The target is the deoxyribonucleoside kinase of Megalocytivirus, or possibly one domain of it: MWRTQKNIPQVCAYDKMAPVYTVFGHVGVGKSSLLRSLANTGINVVLEPTDTWEPFFQLYYKDPVRWAAAFQMTVIRSYSHIYSANKDNPLPTVVERSPQCCRAFVAWLYATGQLDTVSHDTINTYIAAVPWFSNVTQVYLRCSPTVAAARALARPNELNPCAPDYMAFLHTQWEARVTPDTIIIDAEQDMDTVRRQFIELLHI

The starting design is a minibinder of 79 residues: PSEELKKALEELKEELKKYKDKYPMKVKNIISFLELLAENWDEEHFKSAEEAVKQVAGDDPKVMELLKKFKEEAEKEHS

Folding the sequences together gives this model.
């Protein structure tokens, strides 16, 4: 039995596959607020499930060295679930961060002695193996670490650390993730301006 | 920072540490940010720290008095 390949429709050649965007940047930069503002716009919005991480925030703050590795694995597993739950969604999808963003937090934990070398290397190997969307557009909400720290500090019920040294370290990690294909939005602008620029990027 | 600003900062930190059991992450973040402000004063960033202190101890007149004293000393040093 033979068939010519010329008669097989190319699903990938049509714009039937919905685009996927990941949005990364500092705690406090306004990622979650921006993404929530896209509700009911025909976009599948996927936020970090930070409420499910709350028990580990409590453990980690009491005993960082004991709990750092387990906490990071829990966070990374959340992204595996996000992928599985959303990989077939027909709508354009915008996801708060990605598994690769976890490298920044792992780097901090290692640099500050909260992870041993074996755990650090094992976690980074696992990050590399997490299934994820193909052809993802990365959007970086750029903000100085001091502005982001001030914003995060003022938010009620913020679970994440936002001390200035931590935010300065993470800033180097976010900047290092920028490639020529990364779309950068100045997040020190007011939220309405950031939102408008982001919507223009999505062509909606 | 001047000795006056350092003293104001230390007094405020000691009072804030009394809330550490109830707000361990928030108090740590506040104290670290106040230390930054003592070195690199910024009035807009101070407003964020002030809001954070109010969330933890806004009904504590001693904390709020020490916060005001810290602000006054920082403004003197950077005026």
């Amino acid at each position: 039995m033979w068939r010519t390949q010329k008669n097989i429709p190319q699903v990938c050649a049509y714009d039937k596959m919905a685009p996927v965007y990941t949005v990364f940047g500092h705690v406090g930069v306004g990622k979650s607020s921006l993404l929530r503002s896209l509700a009911n716009t025909g976009i599948n919005v996927v936020l970090e499930p930070t409420d499910t991480w709350e028990p580990f925030f409590q453990l980690y703050y009491k005993d960082p060295v004991r709990w750092a590795a387990a906490f990071q694995m829990t966070v990374i597993r959340s992204y595996s679930h996000i992928y599985s739950a959303n990989k077939d969604n027909p709508l354009p999808t915008v996801v708060e961060r990605s598994p690769q963003c976890c490298r920044a937090f792992v780097a901090w934990l290692y640099a500050t002695g909260q992870l041993d070398t074996v755990s650090h290397d094992t976690i980074n190997t696992y990050i590399a193996a997490v299934p994820w969307f193909s052809n993802v557009t990365q959007v970086y909400l750029r903000c100085s670490p001091t502005v982001a720290a001030a914003r995060a500090l003022a938010r009620p019920n913020e679970l994440n650390p936002c001390a200035p040294d931590y935010m300065a370290f993470l800033h180097t990690q976010w900047e290092a993730r920028v490639t020529p294909d990364t779309i950068i939005i100045d997040a020190e602008q007011d939220m309405d301006t950031v939102r408008r620029q982001f919507i223009e990027l999505l062509h909606i | 920072p001047s000795e006056e600003l350092k003293k104001a900062l230390e007094e405020l930190k000691e009072e804030l540490k009394k809330y550490k059991d109830k707000y361990p992450m928030k108090v740590k973040n506040i104290i670290s940010f106040l230390e930054l402000l003592a070195e690199n004063w910024d009035e807009e960033h101070f407003k964020s720290a002030e809001e954070a202190v109010k969330q933890v101890a806004g009904d504590d007149p001693k904390v709020m008095e020490l916060l005001k004293k810290f602000k006054e000393e920082a403004e003197k040093e950077h005026s």

The site comprises a helical stretch of the target from Thr146 to Ala154, the following segment from Arg155 to Pro164, and Tyr61. It offers mostly small or nonpolar side chains, together with backbone groups available for hydrogen bonding. The binder meets this surface with its second and third helices. Each trial edits the running best, initially the starting design. All structures and binding effects described here are computed predictions rather than measurements.

## Trial 1: Positions 39 and 51

The edits are Glu39 to Asp and Glu51 to Lys. Glu39 has no persistent target contact, and Glu51 only grazes the target's Ala154. Together they keep predicted affinity about unchanged, and neither is retained. Asp39 stays clear of the target and Lys51 still grazes it, while the binder's Ser48 loses its hydrogen bond to the backbone of target Ala150. That bond appears dispensable.

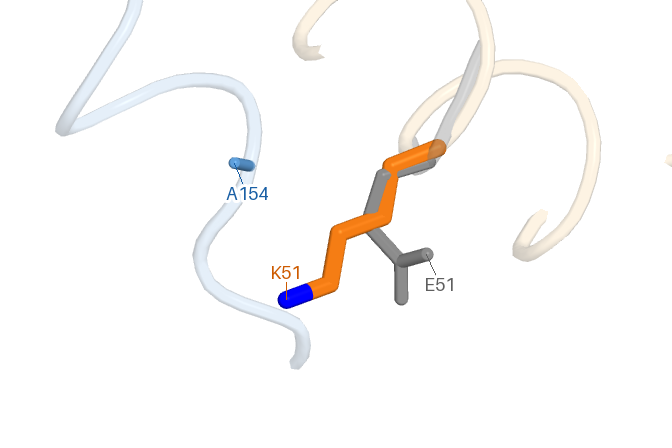
Glu51 to Lys beside target Ala154, with the old side chain gray, the new one orange and the target blue. Throughout, dashed lines are the polar contacts of just the one model drawn; the text counts only contacts that most of the models share.

## Trial 2: Positions 51 and 52

Glu51 to Ser accompanies Ala52 to Gly, replacing residues that respectively graze target Ala154 and rest against target Leu153. Swapping these in is predicted to leave a weaker binder, so the running best stands. The variant cannot be placed reliably on the target. Glycine removes a contacting methyl group and may loosen the helix, although the serine could also contribute.

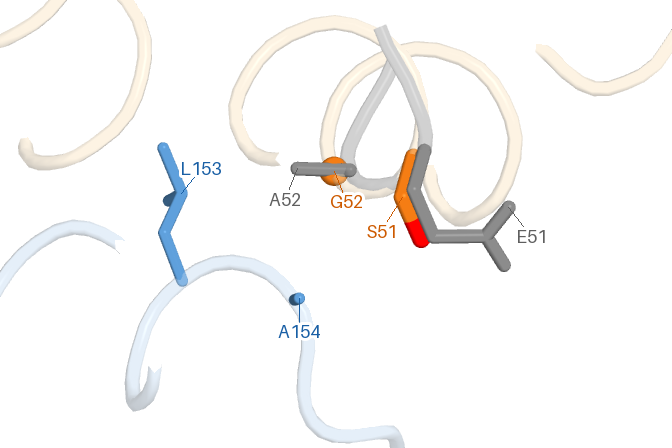
Glu51 to Ser and Ala52 to Gly, with target Leu153 and Ala154.

## Trial 3: Positions 36 and 52

Leu36 to Phe and Ala52 to Val alter the residues that touch target Pro164 and Leu153, respectively. The computed verdict is a greatly impaired binder, and the pair is discarded. No dependable binding geometry emerges. Both edits add bulk, so crowding is plausible, but this trial alone cannot assign it to either.

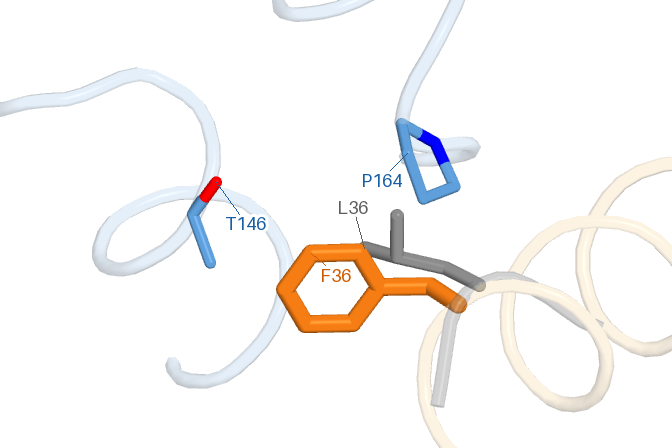
Leu36 to Phe, with target Thr146 and Pro164.

## Trial 4: Position 31

Ile31 to Ala shortens a second-helix residue with no lasting target contact. The edit has little effect on predicted affinity and is not carried forward. Ala31 likewise stays off the target, which probably explains the tolerance. The binder's Ser48 again loses its hydrogen bond without evident cost.

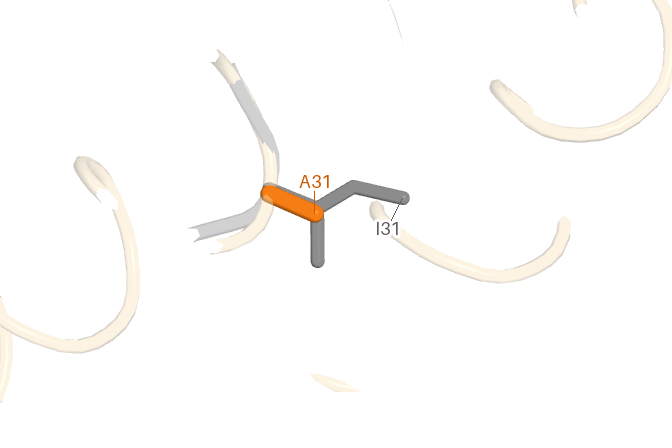
Ile31 to Ala, with no target residue near enough to draw.

## Trial 5: Positions 29 and 33

Asn29 to Ile is combined with Phe33 to Lys. Asn29 touches target Cys162 and hydrogen-bonds to its backbone, while Phe33 lies among target Ala149, Ala150, Leu153 and Pro164. Introducing both is expected to leave a much weaker binder, and they are dropped. The variant's placement is uncertain. A charge in a nonpolar patch and a lost hydrogen bond are both plausible causes.

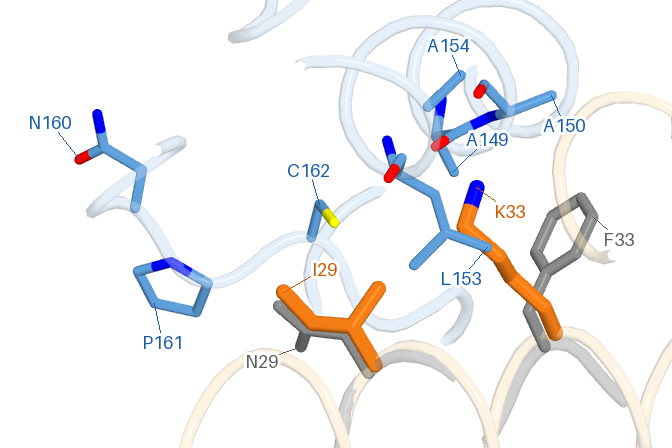
Phe33 to Lys and Asn29 to Ile, laid onto the earlier design's pose near target Ala149, Ala150, Leu153 and Cys162.

## Trial 6: Position 52

Ala52 to Leu enlarges the third-helix residue that meets target Leu153. The prediction is a severely impaired binder, leaving the running best in place. No reliable complex is obtained. Since the variants containing glycine and valine also fare worse, the space here seems suited to a methyl group.

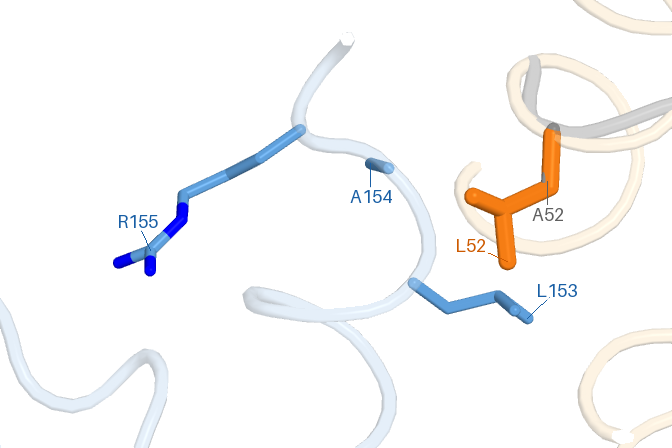
Ala52 to Leu, laid onto the earlier design's pose beside target Leu153, Ala154 and Arg155.

## Trial 7: Positions 25 and 48

The edits are Met25 to Glu and Ser48 to Gln. Met25 lies against target Tyr61, and Ser48 touches and hydrogen-bonds to target Ala150. The pair sharply lowers predicted affinity and is set aside. With no trustworthy pose, the cause remains open: glutamate may suit the aromatic ring poorly, or glutamine may be too long for the gap between helices.

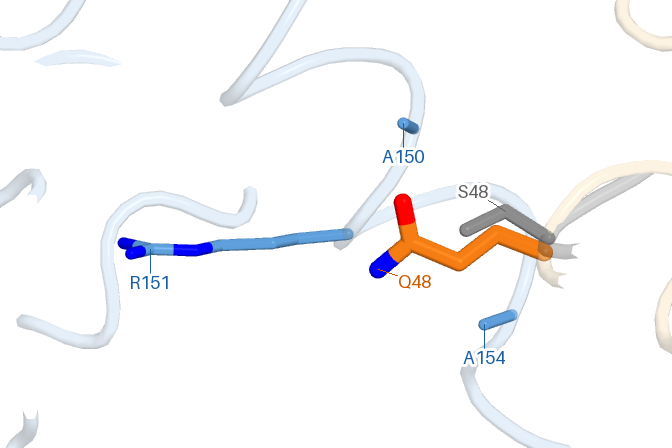
Ser48 to Gln, with target Ala150, Arg151 and Ala154.

## Trial 8: Position 36

Leu36 to Ile reshapes the side chain touching target Pro164 without changing its size. The swap is predicted to leave a far weaker binder and is not kept. The new contacts cannot be established. Isoleucine branches closer to the backbone and may fit the helix or reach the proline less well, suggesting that hydrophobicity alone is insufficient.

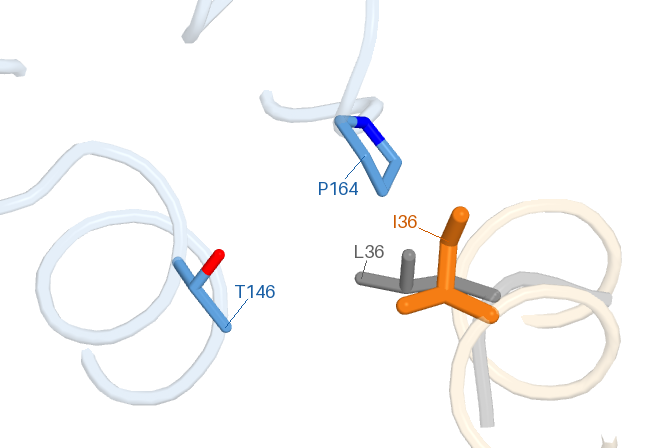
Leu36 to Ile, with target Thr146 and Pro164.

## Trial 9: Position 30

Ile30 to Val trims a second-helix residue that only brushes target Leu153. The modelled verdict is a roughly equivalent binder, so Ile30 stays. Val30 makes fuller contact with that leucine, but either branched side chain apparently serves.

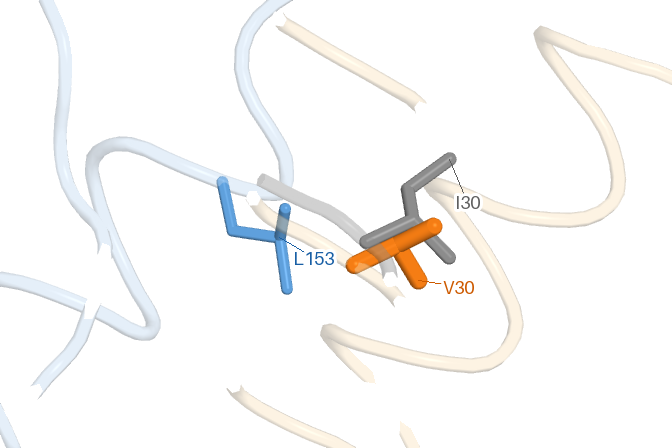
Ile30 to Val, with target Leu153.

## Trial 10: Position 29

Asn29 to Ile, now alone, replaces the amide bonded to the backbone of target Cys162. The edit lowers predicted affinity and is discarded. Although the variant has no well-defined pose, an isoleucine side chain cannot form that hydrogen bond, which is the likely cost. The larger decline in trial 5 suggests that Phe33 to Lys adds harm of its own.

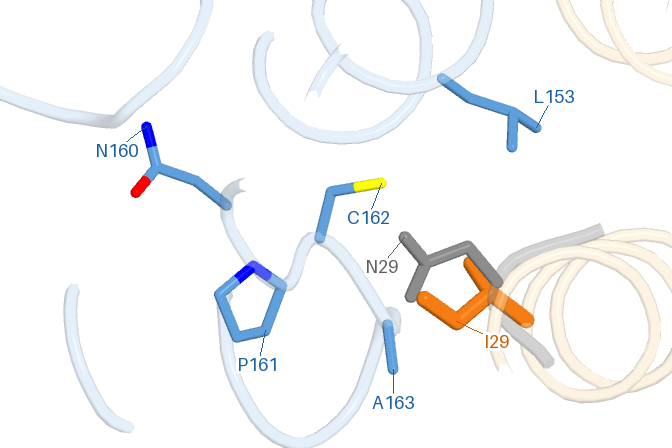
Asn29 to Ile, with target Leu153 and Asn160 through Ala163.

## Trial 11: Position 55

Gln55 to Ser shortens a third-helix residue that hydrogen-bonds to the backbone of target Ala154 and leans on target Pro156. Swapping in serine is expected to leave a much weaker binder, and glutamine is retained. The bound arrangement is unresolved. Serine is polar but probably too short to reach either partner.

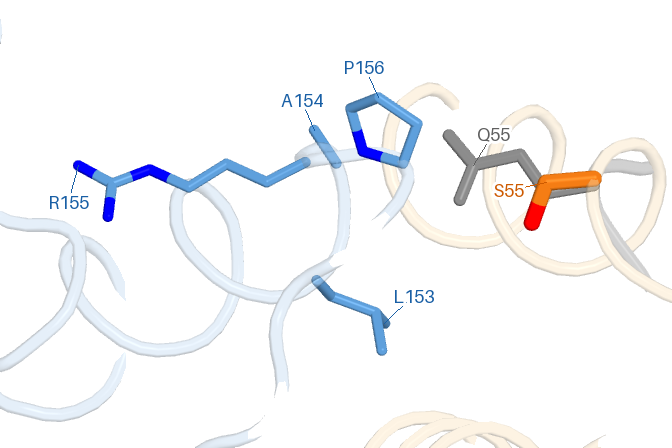
Gln55 to Ser, with target Leu153 through Pro156.

## Trial 12: Position 36

Leu36 to Phe, on its own, places an aromatic ring where leucine touches target Pro164. The computed verdict is a greatly improved binder, which becomes the running best. Phe36 keeps the proline contact and also reaches target Thr146, while the binder's Ser48 loses its hydrogen bond. The ring probably spans a surface that neither leucine nor isoleucine covers. By comparison, Ala52 to Val now appears to be the damaging edit in trial 3.

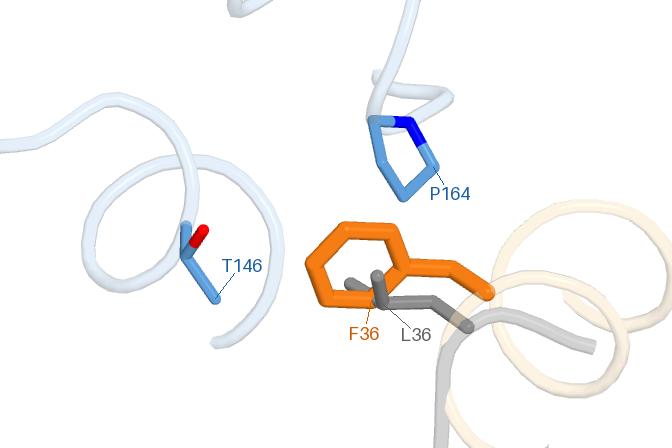
Leu36 to Phe, with target Thr146 and Pro164.

## Trial 13: Positions 29 and 42

Asn29 to Asp and Asp42 to Asn are made on the Phe36 design. Here Asn29 hydrogen-bonds to the target backbone at Asn160 and Cys162 and touches target Pro161 and Cys162; Asp42, in a binder loop, has no stable target contact. The pair raises predicted affinity and joins Phe36 in the running best.

Asp29 keeps only the interactions with target Cys162, Asn42 remains off the interface, and the binder's Ser32 loses contact with target Ala163. These contacts do not explain the gain, and neither edit can be credited alone.

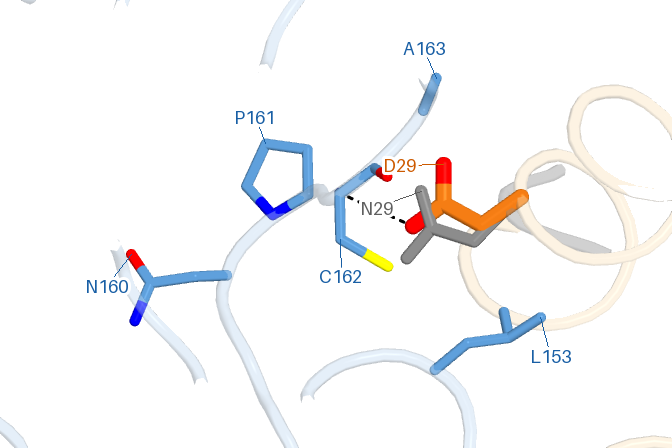
Asn29 to Asp, with target Leu153 and Asn160 through Ala163.

## Trial 14: Position 33

Phe33 to Tyr adds a hydroxyl to the ring seated among target Ala149, Ala150, Leu153 and Pro164. The substitution is predicted to leave a far weaker binder and is dropped. Tyr33 nevertheless preserves those contacts and gains a hydrogen bond to the backbone of target Thr146. That bond may not repay the cost of stripping water from a hydroxyl in nonpolar surroundings.

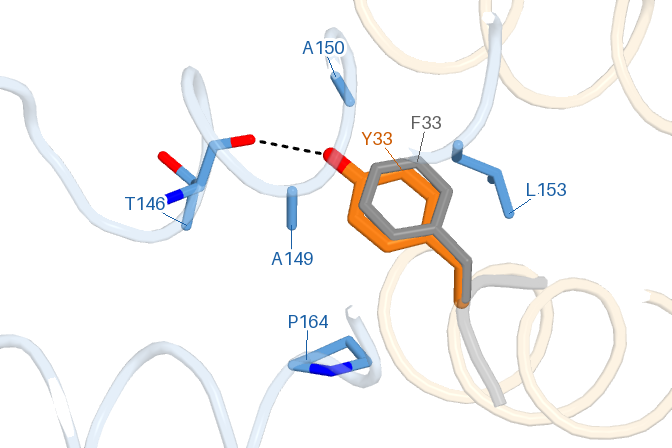
Phe33 to Tyr, with target Thr146, Ala149, Ala150, Leu153 and Pro164.

## Trial 15: Position 55

Gln55 to Lys puts a charged amine in place of the amide that bonds to target Ala154 beside Pro156. The prediction is a strongly impaired binder, and the running best is unchanged. Lys55 still touches the proline, but the hydrogen bond disappears, as does contact between binder Glu51 and target Ala154. Taken with the serine result, this suggests that both reach and amide chemistry matter.

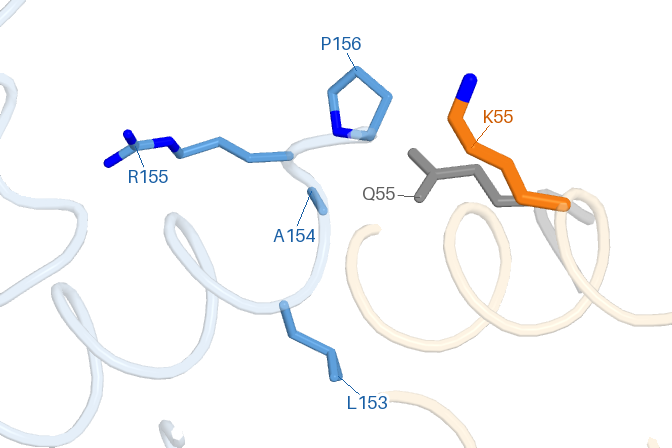
Gln55 to Lys, with target Leu153 through Pro156.

## Trial 16: Position 29

Asp29 to Trp replaces the small residue bonded to target Cys162 with a large aromatic one. The edit reduces predicted affinity and is not adopted. Trp29 touches target Tyr61, Asn160, Pro161 and Cys162 but loses the backbone hydrogen bond. As with isoleucine, nonpolar bulk seems a poor substitute for that bond.

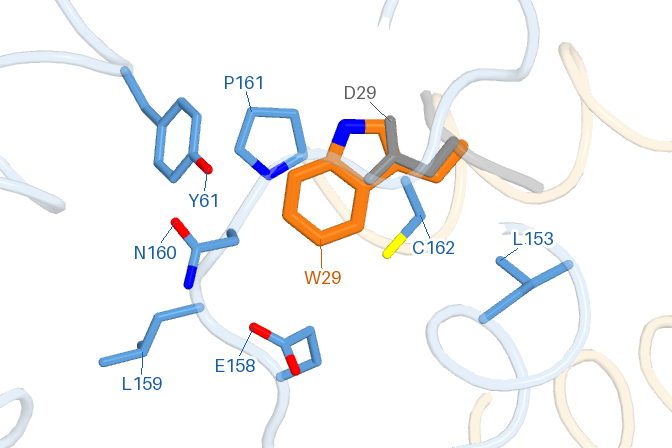
Asp29 to Trp, with target Tyr61, Leu153 and Glu158 through Cys162.

## Trial 17: Positions 45 and 49

His45 to Leu and Ala49 to Leu both alter the third helix. His45 contacts target Thr146, Val147 and Ala150, whereas Ala49 skims target Leu153. Swapping in both leucines is expected to leave a much weaker binder, and neither is kept. Leu45 loses the valine contact, while Leu49 settles against target Leu153. Either the loss of histidine's fit or crowding at position 49 could be responsible.

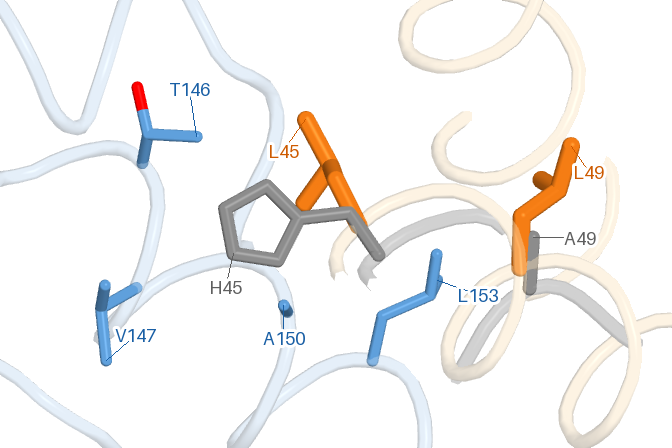
His45 to Leu and Ala49 to Leu, with target Thr146, Val147, Ala150 and Leu153.

## The resulting design and its interface

The overall best is the design from trial 13, carrying Leu36 to Phe, Asn29 to Asp and Asp42 to Asn: PSEELKKALEELKEELKKYKDKYPMKVKDIISFLEFLAENWNEEHFKSAEEAVKQVAGDDPKVMELLKKFKEEAEKEHS

It is predicted to bind far better than the starting design, and its interface is modelled with confidence.

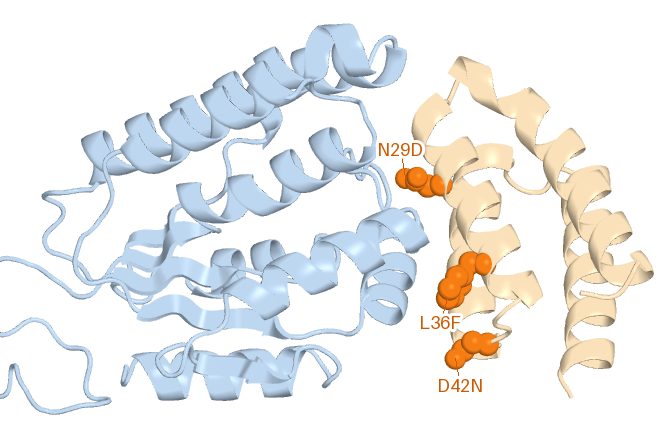
The final complex, with the target pale blue, the binder pale orange and side chains that differ from the start as orange spheres.

On the binder's second helix, the predictions favor phenylalanine at both 33 and 36, covering the largely nonpolar target surface between Thr146, Leu153 and Pro164. At binder position 29 they favor a short polar side chain that bonds to the backbone of target Cys162, with aspartate, tested only alongside Asn42, faring best. The binder's Met25 rests on target Tyr61 and its Lys26 bonds to the target backbone at Leu153 and Arg155, although no trial isolates either contribution.

On the third helix, the predictions favor glutamine at 55 for its reach to the target backbone, and alanine at 52 against target Leu153. The binder's His45 and Ser48 also seem worth preserving, on the weaker evidence of paired edits, while positions 30, 31, 39 and 51 tolerate some change. The predictions disfavor tyrosine or lysine at 33, isoleucine at 36, nonpolar bulk at 29, larger residues at 52, and serine or lysine at 55. Throughout, they favor matching shape and polarity over simply touching more of the target.